# Mutating a nanobody against a LysR family regulator

The target, a LysR family transcriptional regulator from Gammaproteobacteria: MDQLRAIKYFSKVVETGSFTKAANAFKVPPSSLSRRVSDLEKSLGATLLKRSTRIVKLTEVGQVYYDDMQQVLDQIEQSKETVRSYQTTPMGRLRISSMVGFGEKNTATTVG

The starting nanobody: EVQLVESGGGLVQPGGSLRLSCAASGRTFSIIITGWFRQAPGKGRELVASIIRNDGITYYPDSVEGRFTISRDNAKRMVYLQMNSLRAEDTAVYYCAARVPNSEDGDYDYWGQGTQVTVSS

Predicted starting complex, target first:
């Protein structure tokens, strides 16, 4: 969870070019967002962002990581939509929520 | 490292509709914003729509607001421009452009070749 949040924060910094704008987008303090991005960099053992006083730019490895993480974030979003499509179909909702012992994930017993 | 190819241009009567497509290839996950620009003869390029890749937030200038709609399909690496209620003054070459990280001055870094749209009775 914390790693995914840090990846989203890092991605927003790249998108906006600004730690302050990224923090505003997530409604968190800039110092908190900056710390999580720094923690991400420490965990990877690499600097992803060049932090000048005015300009935020990706390092070379940062560009590779950014591109890879956009693919990961896209796949997470696609997986969520797949799950939601099962929950919003009329028959899918019945399968999940109401038939025989509905609400219990393990009410089905394998009867030998 | 991004290549953009527009398609869907053509001749259309006033009041008609046309849908432009922009196919992206290469490092498409680095695209932050895709924009549609147009250039009429003797004029500069004008932004007519843009969309942020990740959250889908769009922008339109007043001249096309309500008539043009930009959309994207990230899985297919496509961006579309639906143009409705076309007018003679919409006649131009339409370009797809993309902004990527580390761009100078926030400019669009990659451009397609353009596709001609002609609105004529």
């Amino acid at each position: 969870m914390d790693q995914l949040r840090a990846i989203k924060y890092f991605s927003k910094v790249v998108e906006t070019g600004s730690f302050t704008k990224a923090a505003n987008a997530f409604k968190v303090p800039p110092s908190s967002l900056s710390r999580r991005v720094s923690d991400l960099e420490k965990s990877l053992g690499a600097t992803l962002l060049k932090r000048s006083t005015r300009i935020v730019k990706l390092t070379e490895v940062g560009q590779v990581y950014y591109d890879d993480m956009q693919q990961v974030l896209d796949q997470i979003e696609q997986s969520k939509e797949t799950v939601r499509s099962y929950q919003t179909t009329p028959m899918g909702r019945l399968r999940i929520s109401s038939m025989v012992g509905f609400g219990e994930k393990n009410t089905a017993t394998t009867v030998g | 490292e991004v290549q953009l190819v527009e398609s869907g241009g053509g001749l259309v009567q006033p009041g008609g509709s046309l849908r432009l497509s922009c196919a992206a290839s290469g490092r498409t996950f680095s695209i932050i914003i895709t924009g549609w620009f147009r250039q009429a003869p003797g004029k500069g390029r004008e932004l007519v729509a843009s969309i942020i890749r990740n959250d889908g937030i769009t922008y339109y200038p007043d001249s096309v607001e309500g008539r043009f709609t930009i959309s994207r399909d990230n899985a297919k690496r496509m961006v579309y421009l639906q143009m409705n209620s076309l007018r003679a003054e919409d006649t131009a070459v339409y370009y797809c452009a993309a902004r990527v990280p580390n761009s100078e001055d926030g400019d669009y870094d990659y451009w397609g070749q353009g596709t001609q749209v002609t609105v004529s009775s």

The site on the target was mostly helical, with Lys12, Val14, Glu15 and Lys21 in one stretch and Tyr66, Asp67, Gln70, Gln71, Leu73 and Asp74 in another. A loop contributed Lys57 and Leu58. Residues are numbered sequentially along each chain, without an antibody numbering scheme. All structures and outcomes here are computer predictions, and real binding may differ.

## 1. I33T/D105E

I33T/D105E was predicted to be advantageous and became the working design. In CDR3, Asp105 had made no stable contact, whereas Glu105 formed a salt bridge with the target's Lys21. Glutamate carries the same charge one carbon farther out, which probably supplied the reach. CDR1 position 33 had no lasting contact as either residue, though a contribution from it could not be excluded.

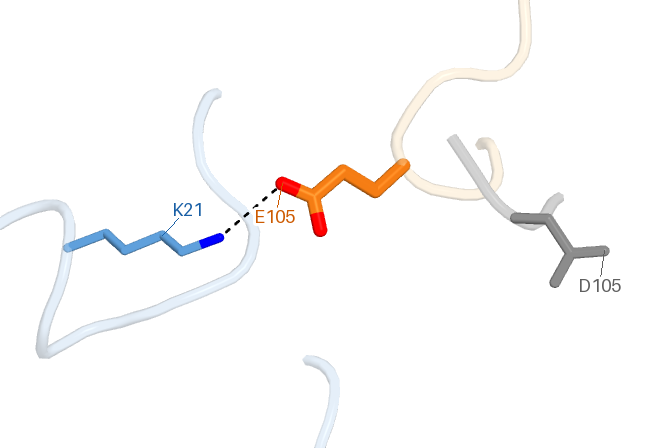
D105E beside target Lys21, with the old binder laid onto the new pose, the old side chain gray, the new one orange and target residues blue. Each close-up shows one of several predicted models, with close polar atoms joined by dashes; some don't hold up in repeat predictions, and the text doesn't count them.

## 2. F29V/S30H

With F29V/S30H in CDR1, the nanobody was expected to be a stronger binder, and both mutations were kept. Phe29 had rested against the target's Gln70, Gln71 and Asp74. In a shifted pose, the smaller Val29 lay against Asp67 and Gln71. His30 preserved the hydrogen bond from Ser30 to target Asp67 and added packing against that residue. Together they may have fitted this polar helix more snugly.

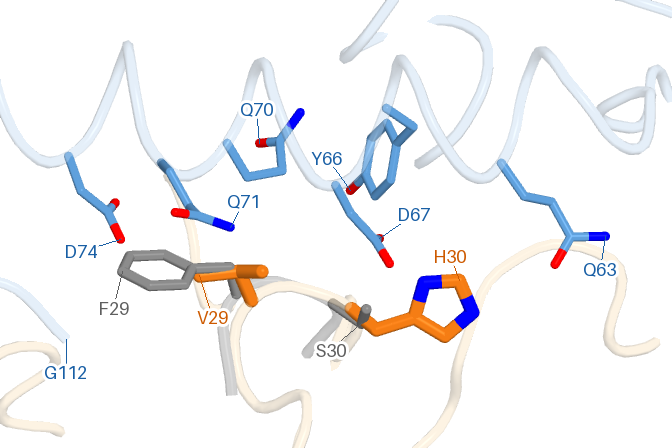
F29V/S30H with target residues including Asp67, Gln70, Gln71 and Asp74.

## 3. R27Y/R53T

R27Y/R53T was far inferior by the score, so the working design stood. Arg27 in CDR1 had formed a salt bridge with target Asp67, and Arg53 in CDR2 another with Asp74. The variant could not be placed reliably on the target. Removing positive charges opposite an acidic helix was a plausible cause.

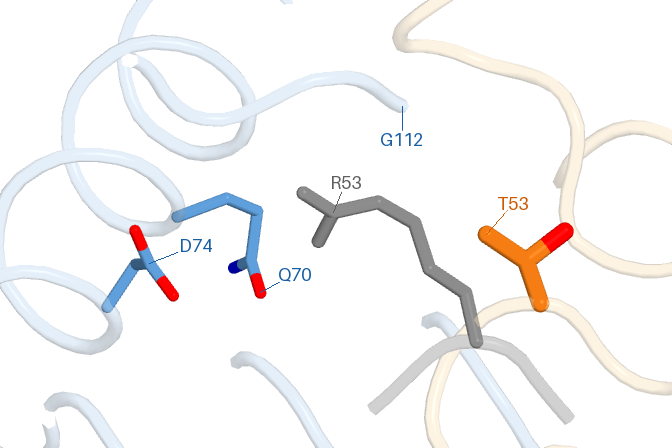
R53T near target Gln70 and Asp74.

## 4. V29Y/H30E

V29Y/H30E was predicted to bind much more weakly and was dropped. No dependable pose remained to show the new CDR1 contacts. Glu30 put a negative charge where histidine had hydrogen-bonded to target Asp67, inviting repulsion. Tyr29 added bulk where valine had met Asp67 and Gln71, although the starting design had accommodated phenylalanine there.

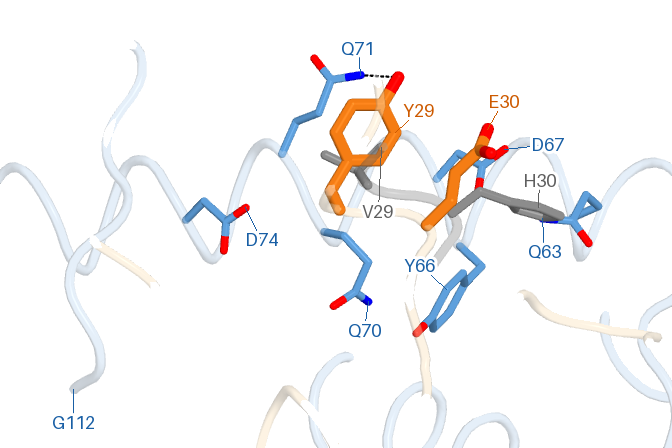
V29Y/H30E with target residues including Asp67, Gln70 and Gln71.

## 5. T28A/I32L

The CDR1 pair T28A/I32L was predicted to be very damaging, left the binding mode uncertain and was discarded. Thr28 had no persistent contact, while Ile32 had sat against the target's Val14 and Glu15. Both mutations removed a beta-branched side chain, one that forks next to the backbone. That may have altered the loop's shape, but the contacts alone did not explain so large a drop.

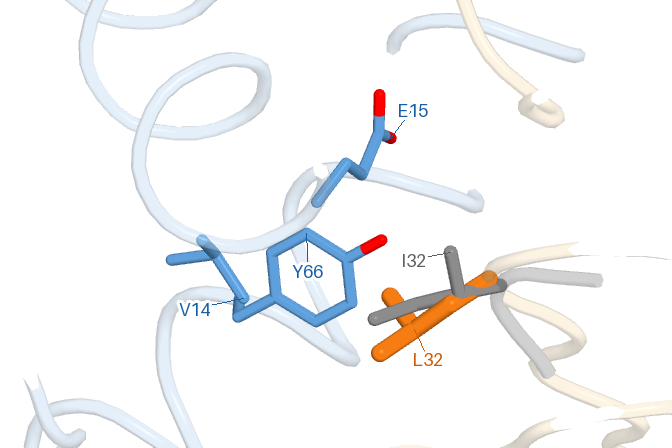
I32L beside target Val14, Glu15 and Tyr66.

## 6. I32V/N54R

I32V/N54R was predicted to bind more tightly and became the working design. In CDR2, Asn54 had hydrogen-bonded to the target's Glu15 and Gln70. With the pose shifted, Arg54 hydrogen-bonded to both the side chain and backbone of Gln70, lay against Leu73 and formed a salt bridge with Asp74. Arginine's long stem and charged tip seemed well suited to this mixed surface.

In CDR1, Val32 stayed beta-branched and kept isoleucine's contact with target Glu15 while losing Val14. The richer contacts pointed to Arg54, but the two mutations were not tested separately.

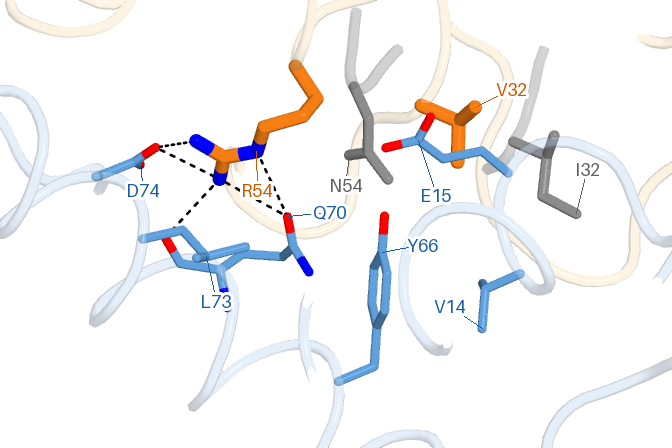
I32V/N54R with target residues including Glu15, Gln70, Leu73 and Asp74.

## 7. P101G/N102H

P101G/N102H in CDR3 ranked as far inferior by the score and was not kept. Pro101 had nestled against the target's Val14, Leu58 and Tyr66. Asn102 had touched Lys57 and Leu58 and hydrogen-bonded to the Leu58 backbone. The variant had no trustworthy pose. Glycine gives up proline's nonpolar ring and rigidity, and histidine may not reproduce asparagine's hydrogen-bond geometry.

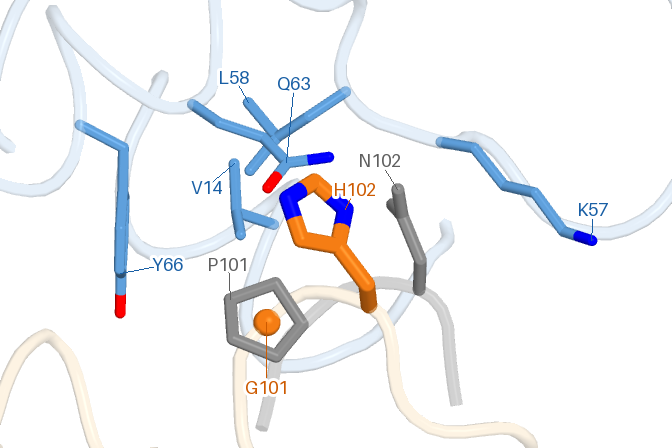
P101G/N102H laid onto the earlier design's pose, with target residues including Val14, Lys57, Leu58 and Tyr66.

## 8. G26R/I52V

G26R/I52V was expected to be a much weaker binder and was set aside. CDR1 position 26 had no stable contact before or after, and in CDR2, Val52 lost the glancing contact of Ile52 with target Glu15.

The larger changes came elsewhere as the pose moved. The nanobody's His30 gained packing against target Gln70, but Arg27 lost its salt bridge to Asp67, and Val29 left Asp67 and Gln71. Replacing a flexible glycine may have reshaped CDR1, though Val52 could also have contributed.

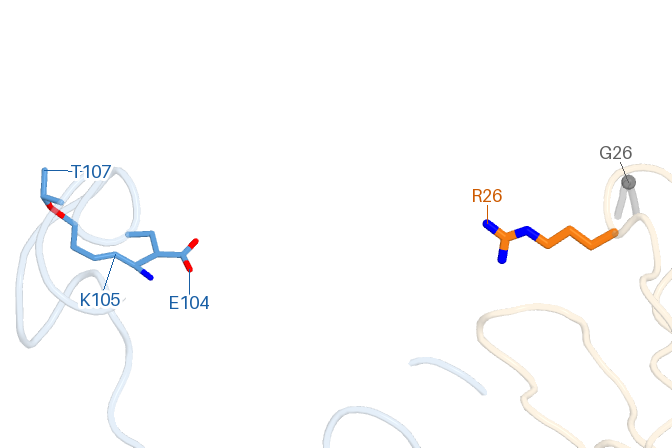
G26R with target Glu104, Lys105 and Thr107.

## 9. P101I/N102F

P101I/N102F was predicted to be severely damaging, and the working design was unchanged. The modelled complex was too uncertain to read contacts from. Isoleucine might seem a match for the target's Val14, Leu58 and Tyr66, but it lacks proline's backbone constraint. Phenylalanine has no polar side-chain group to offer the Leu58 backbone. This CDR3 segment apparently needed more than hydrophobic bulk.

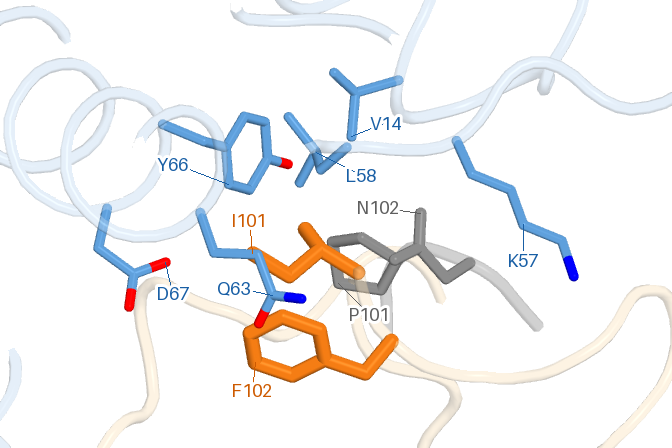
P101I/N102F laid onto the earlier design's pose, with target residues including Val14, Lys57, Leu58 and Tyr66.

## 10. R54N/E105D

R54N/E105D, which restored two starting residues, was predicted to bind more weakly and was not adopted. The pose shifted, and Asn54 in CDR2 hydrogen-bonded to and rested against target Glu15, giving up arginine's contacts with Gln70, Leu73 and Asp74. In CDR3, Asp105 lost the salt bridge to target Lys21. This agreed with variants 1 and 6 in suggesting that longer, charged side chains reached partners the shorter ones missed.

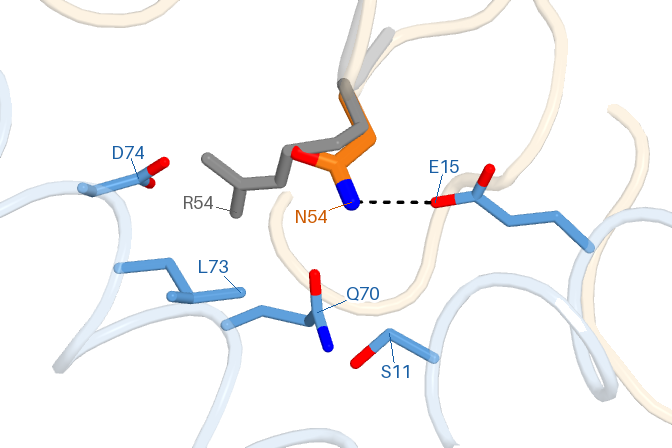
R54N with target residues including Glu15, Gln70, Leu73 and Asp74.

## 11. R27Y/R54K

R27Y/R54K proved far inferior by the score, gave no reliable pose and was dropped. Tyr27 removed the CDR1 charge that had paired with target Asp67. Lys54 kept the CDR2 charge but lacked arginine's broad, hydrogen-bonding tip, which had engaged target Gln70 and Asp74. Since R27Y also featured in variant 3, this said little about lysine alone.

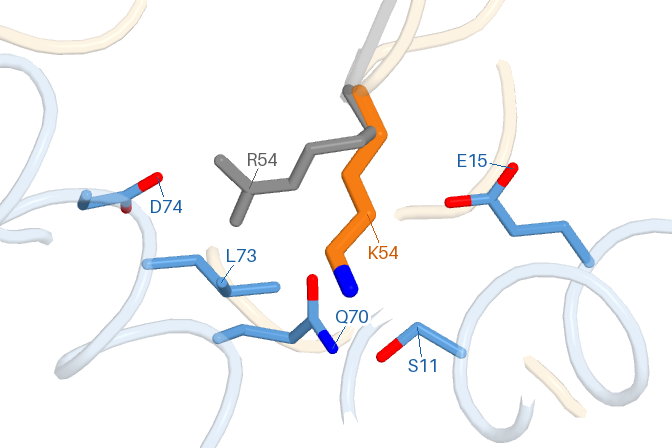
R54K laid onto the earlier design's pose, with target residues including Gln70, Leu73 and Asp74.

## 12. R27S/R53S

For R27S/R53S, much weaker binding was predicted, with no settled placement, and the arginines stayed. Serine is short and neutral, so it could not replace the CDR1 salt bridge to target Asp67 or the CDR2 one to Asp74. The resemblance to variant 3 suggested that lost charge mattered more than the choice of replacement.

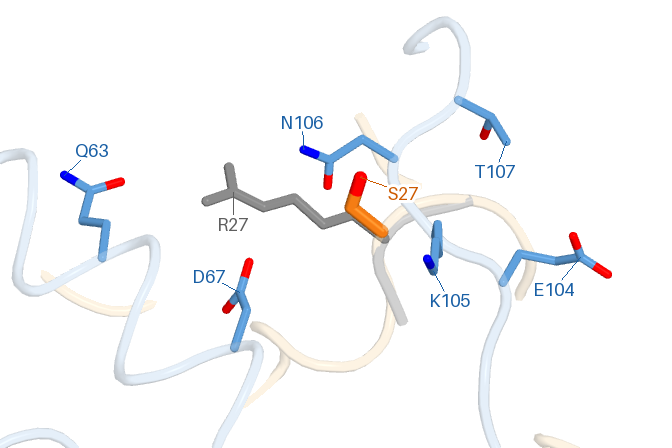
R27S laid onto the earlier design's pose, with target residues including Gln63 and Asp67.

## 13. T28I/D55L

T28I/D55L was expected to be a far weaker binder and was rejected, its pose unresolved. In CDR2, Asp55 had formed a salt bridge with target Lys12 while sitting near the like-charged Glu15. Leucine removed both attraction and repulsion, and the attraction may have mattered more. Thr28 in CDR1 had no stable contact, but an indirect effect of replacing it remained possible.

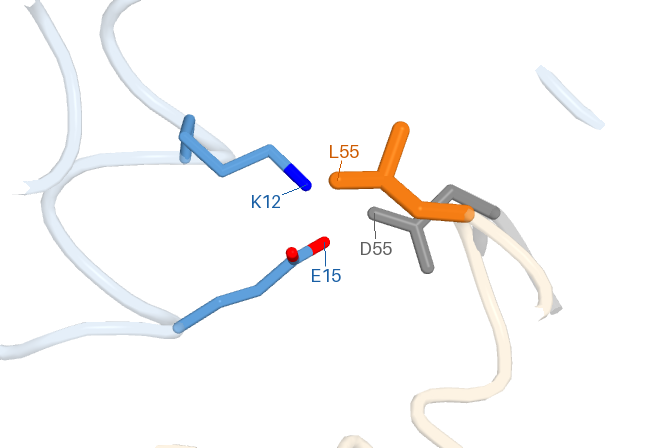
D55L laid onto the earlier design's pose, with target Lys12 and Glu15.

## 14. H30P/N102E

H30P/N102E was predicted to be highly damaging and was left behind, with no credible pose. Proline could not supply His30's hydrogen bond to target Asp67 and may have distorted CDR1. In CDR3, glutamate might have paired with target Lys57, but unlike asparagine its side chain cannot donate a hydrogen bond, perhaps costing the link to the Leu58 backbone.

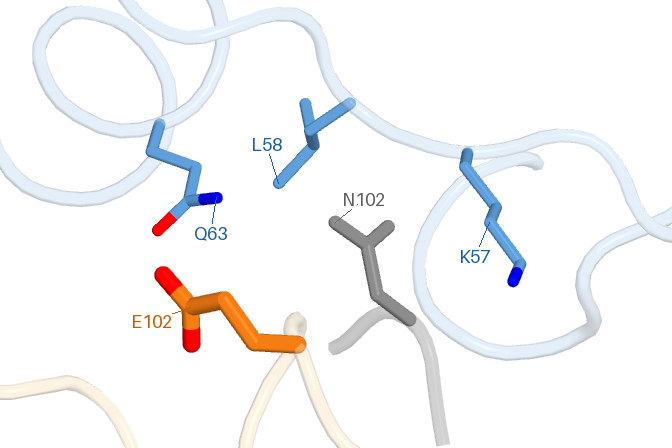
N102E laid onto the earlier design's pose, with target Lys57, Leu58 and Gln63.

## 15. R27Q/E105F

R27Q/E105F came out far inferior by the score and was not carried forward. Neutral glutamine could not maintain the CDR1 salt bridge to target Asp67, nor phenylalanine the CDR3 one to Lys21. The variant's placement was uncertain. Variant 10 had lost the Lys21 bridge with a smaller penalty, hinting that position 27 mattered here, although phenylalanine's bulk could also have hurt.

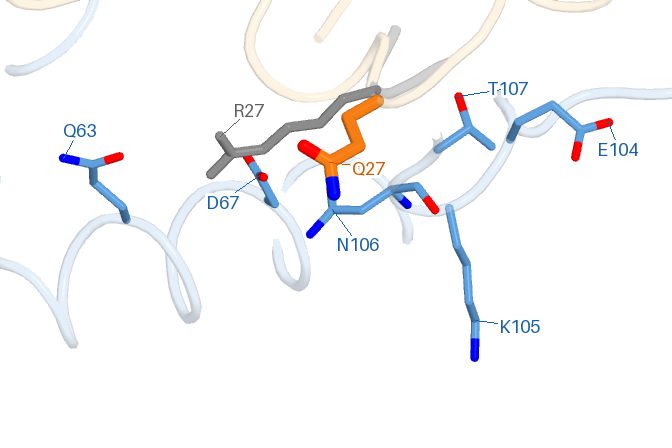
R27Q laid onto the earlier design's pose, with target residues including Gln63 and Asp67.

## 16. V29Y/D55Y

V29Y/D55Y was predicted to bind far more weakly, so the working design was retained. There was no dependable pose to inspect. Tyr29 may have crowded the spot where CDR1's valine met target Asp67 and Gln71, while Tyr55 removed the CDR2 charge that had paired with target Lys12. Either could have been responsible.

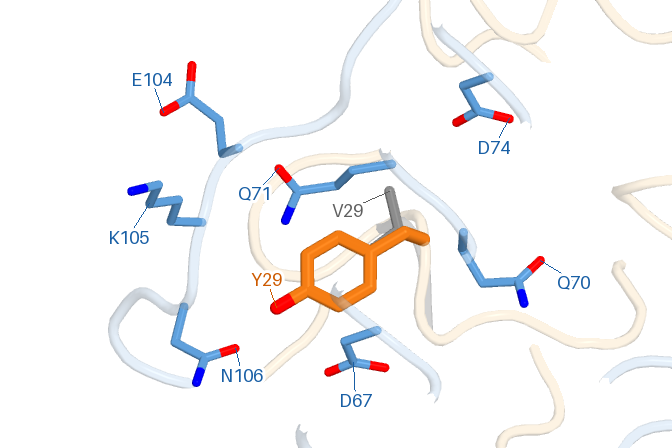
V29Y laid onto the earlier design's pose, with target residues including Asp67, Gln70, Gln71 and Asp74.

## What this target wants

The best design was variant 6, carrying F29V/S30H/I32V/I33T/N54R/D105E. It was far superior to the start by the score, and its interface was predicted with confidence.

Its sequence: EVQLVESGGGLVQPGGSLRLSCAASGRTVHIVTTGWFRQAPGKGRELVASIIRRDGITYYPDSVEGRFTISRDNAKRMVYLQMNSLRAEDTAVYYCAARVPNSEEGDYDYWGQGTQVTVSS

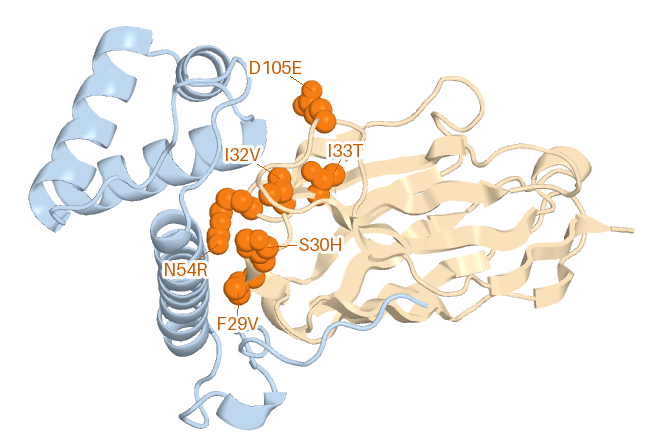
The whole final complex, with the target pale blue, the binder pale orange and the side chains that differ from the start as orange spheres.

The predictions favored matching charges across the site. On the nanobody, that meant arginine at 27 for target Asp67, arginines at 53 and 54 for Asp74, aspartate at 55 for Lys12, and glutamate at 105, long enough to reach Lys21. Binder Arg99 also hydrogen-bonded to the target's Glu15 backbone, but was never varied.

Between the charges, the predictions favored modest side chains: valines at binder positions 29 and 32, and a hydrogen-bonding histidine at 30. In CDR3, they favored Pro101 against the target's nonpolar Val14, Leu58 and Tyr66, with Asn102 bonding to the neighboring loop's backbone.

They disfavored neutralizing the salt bridges, placing an acid opposite target Asp67, putting tyrosine at binder position 29 and replacing the Pro101–Asn102 pair. Even mutations with little direct contact, as in G26R/I52V, could disturb the modelled interface. Because every variant changed two residues, these preferences are firmer for pairs than for any single position.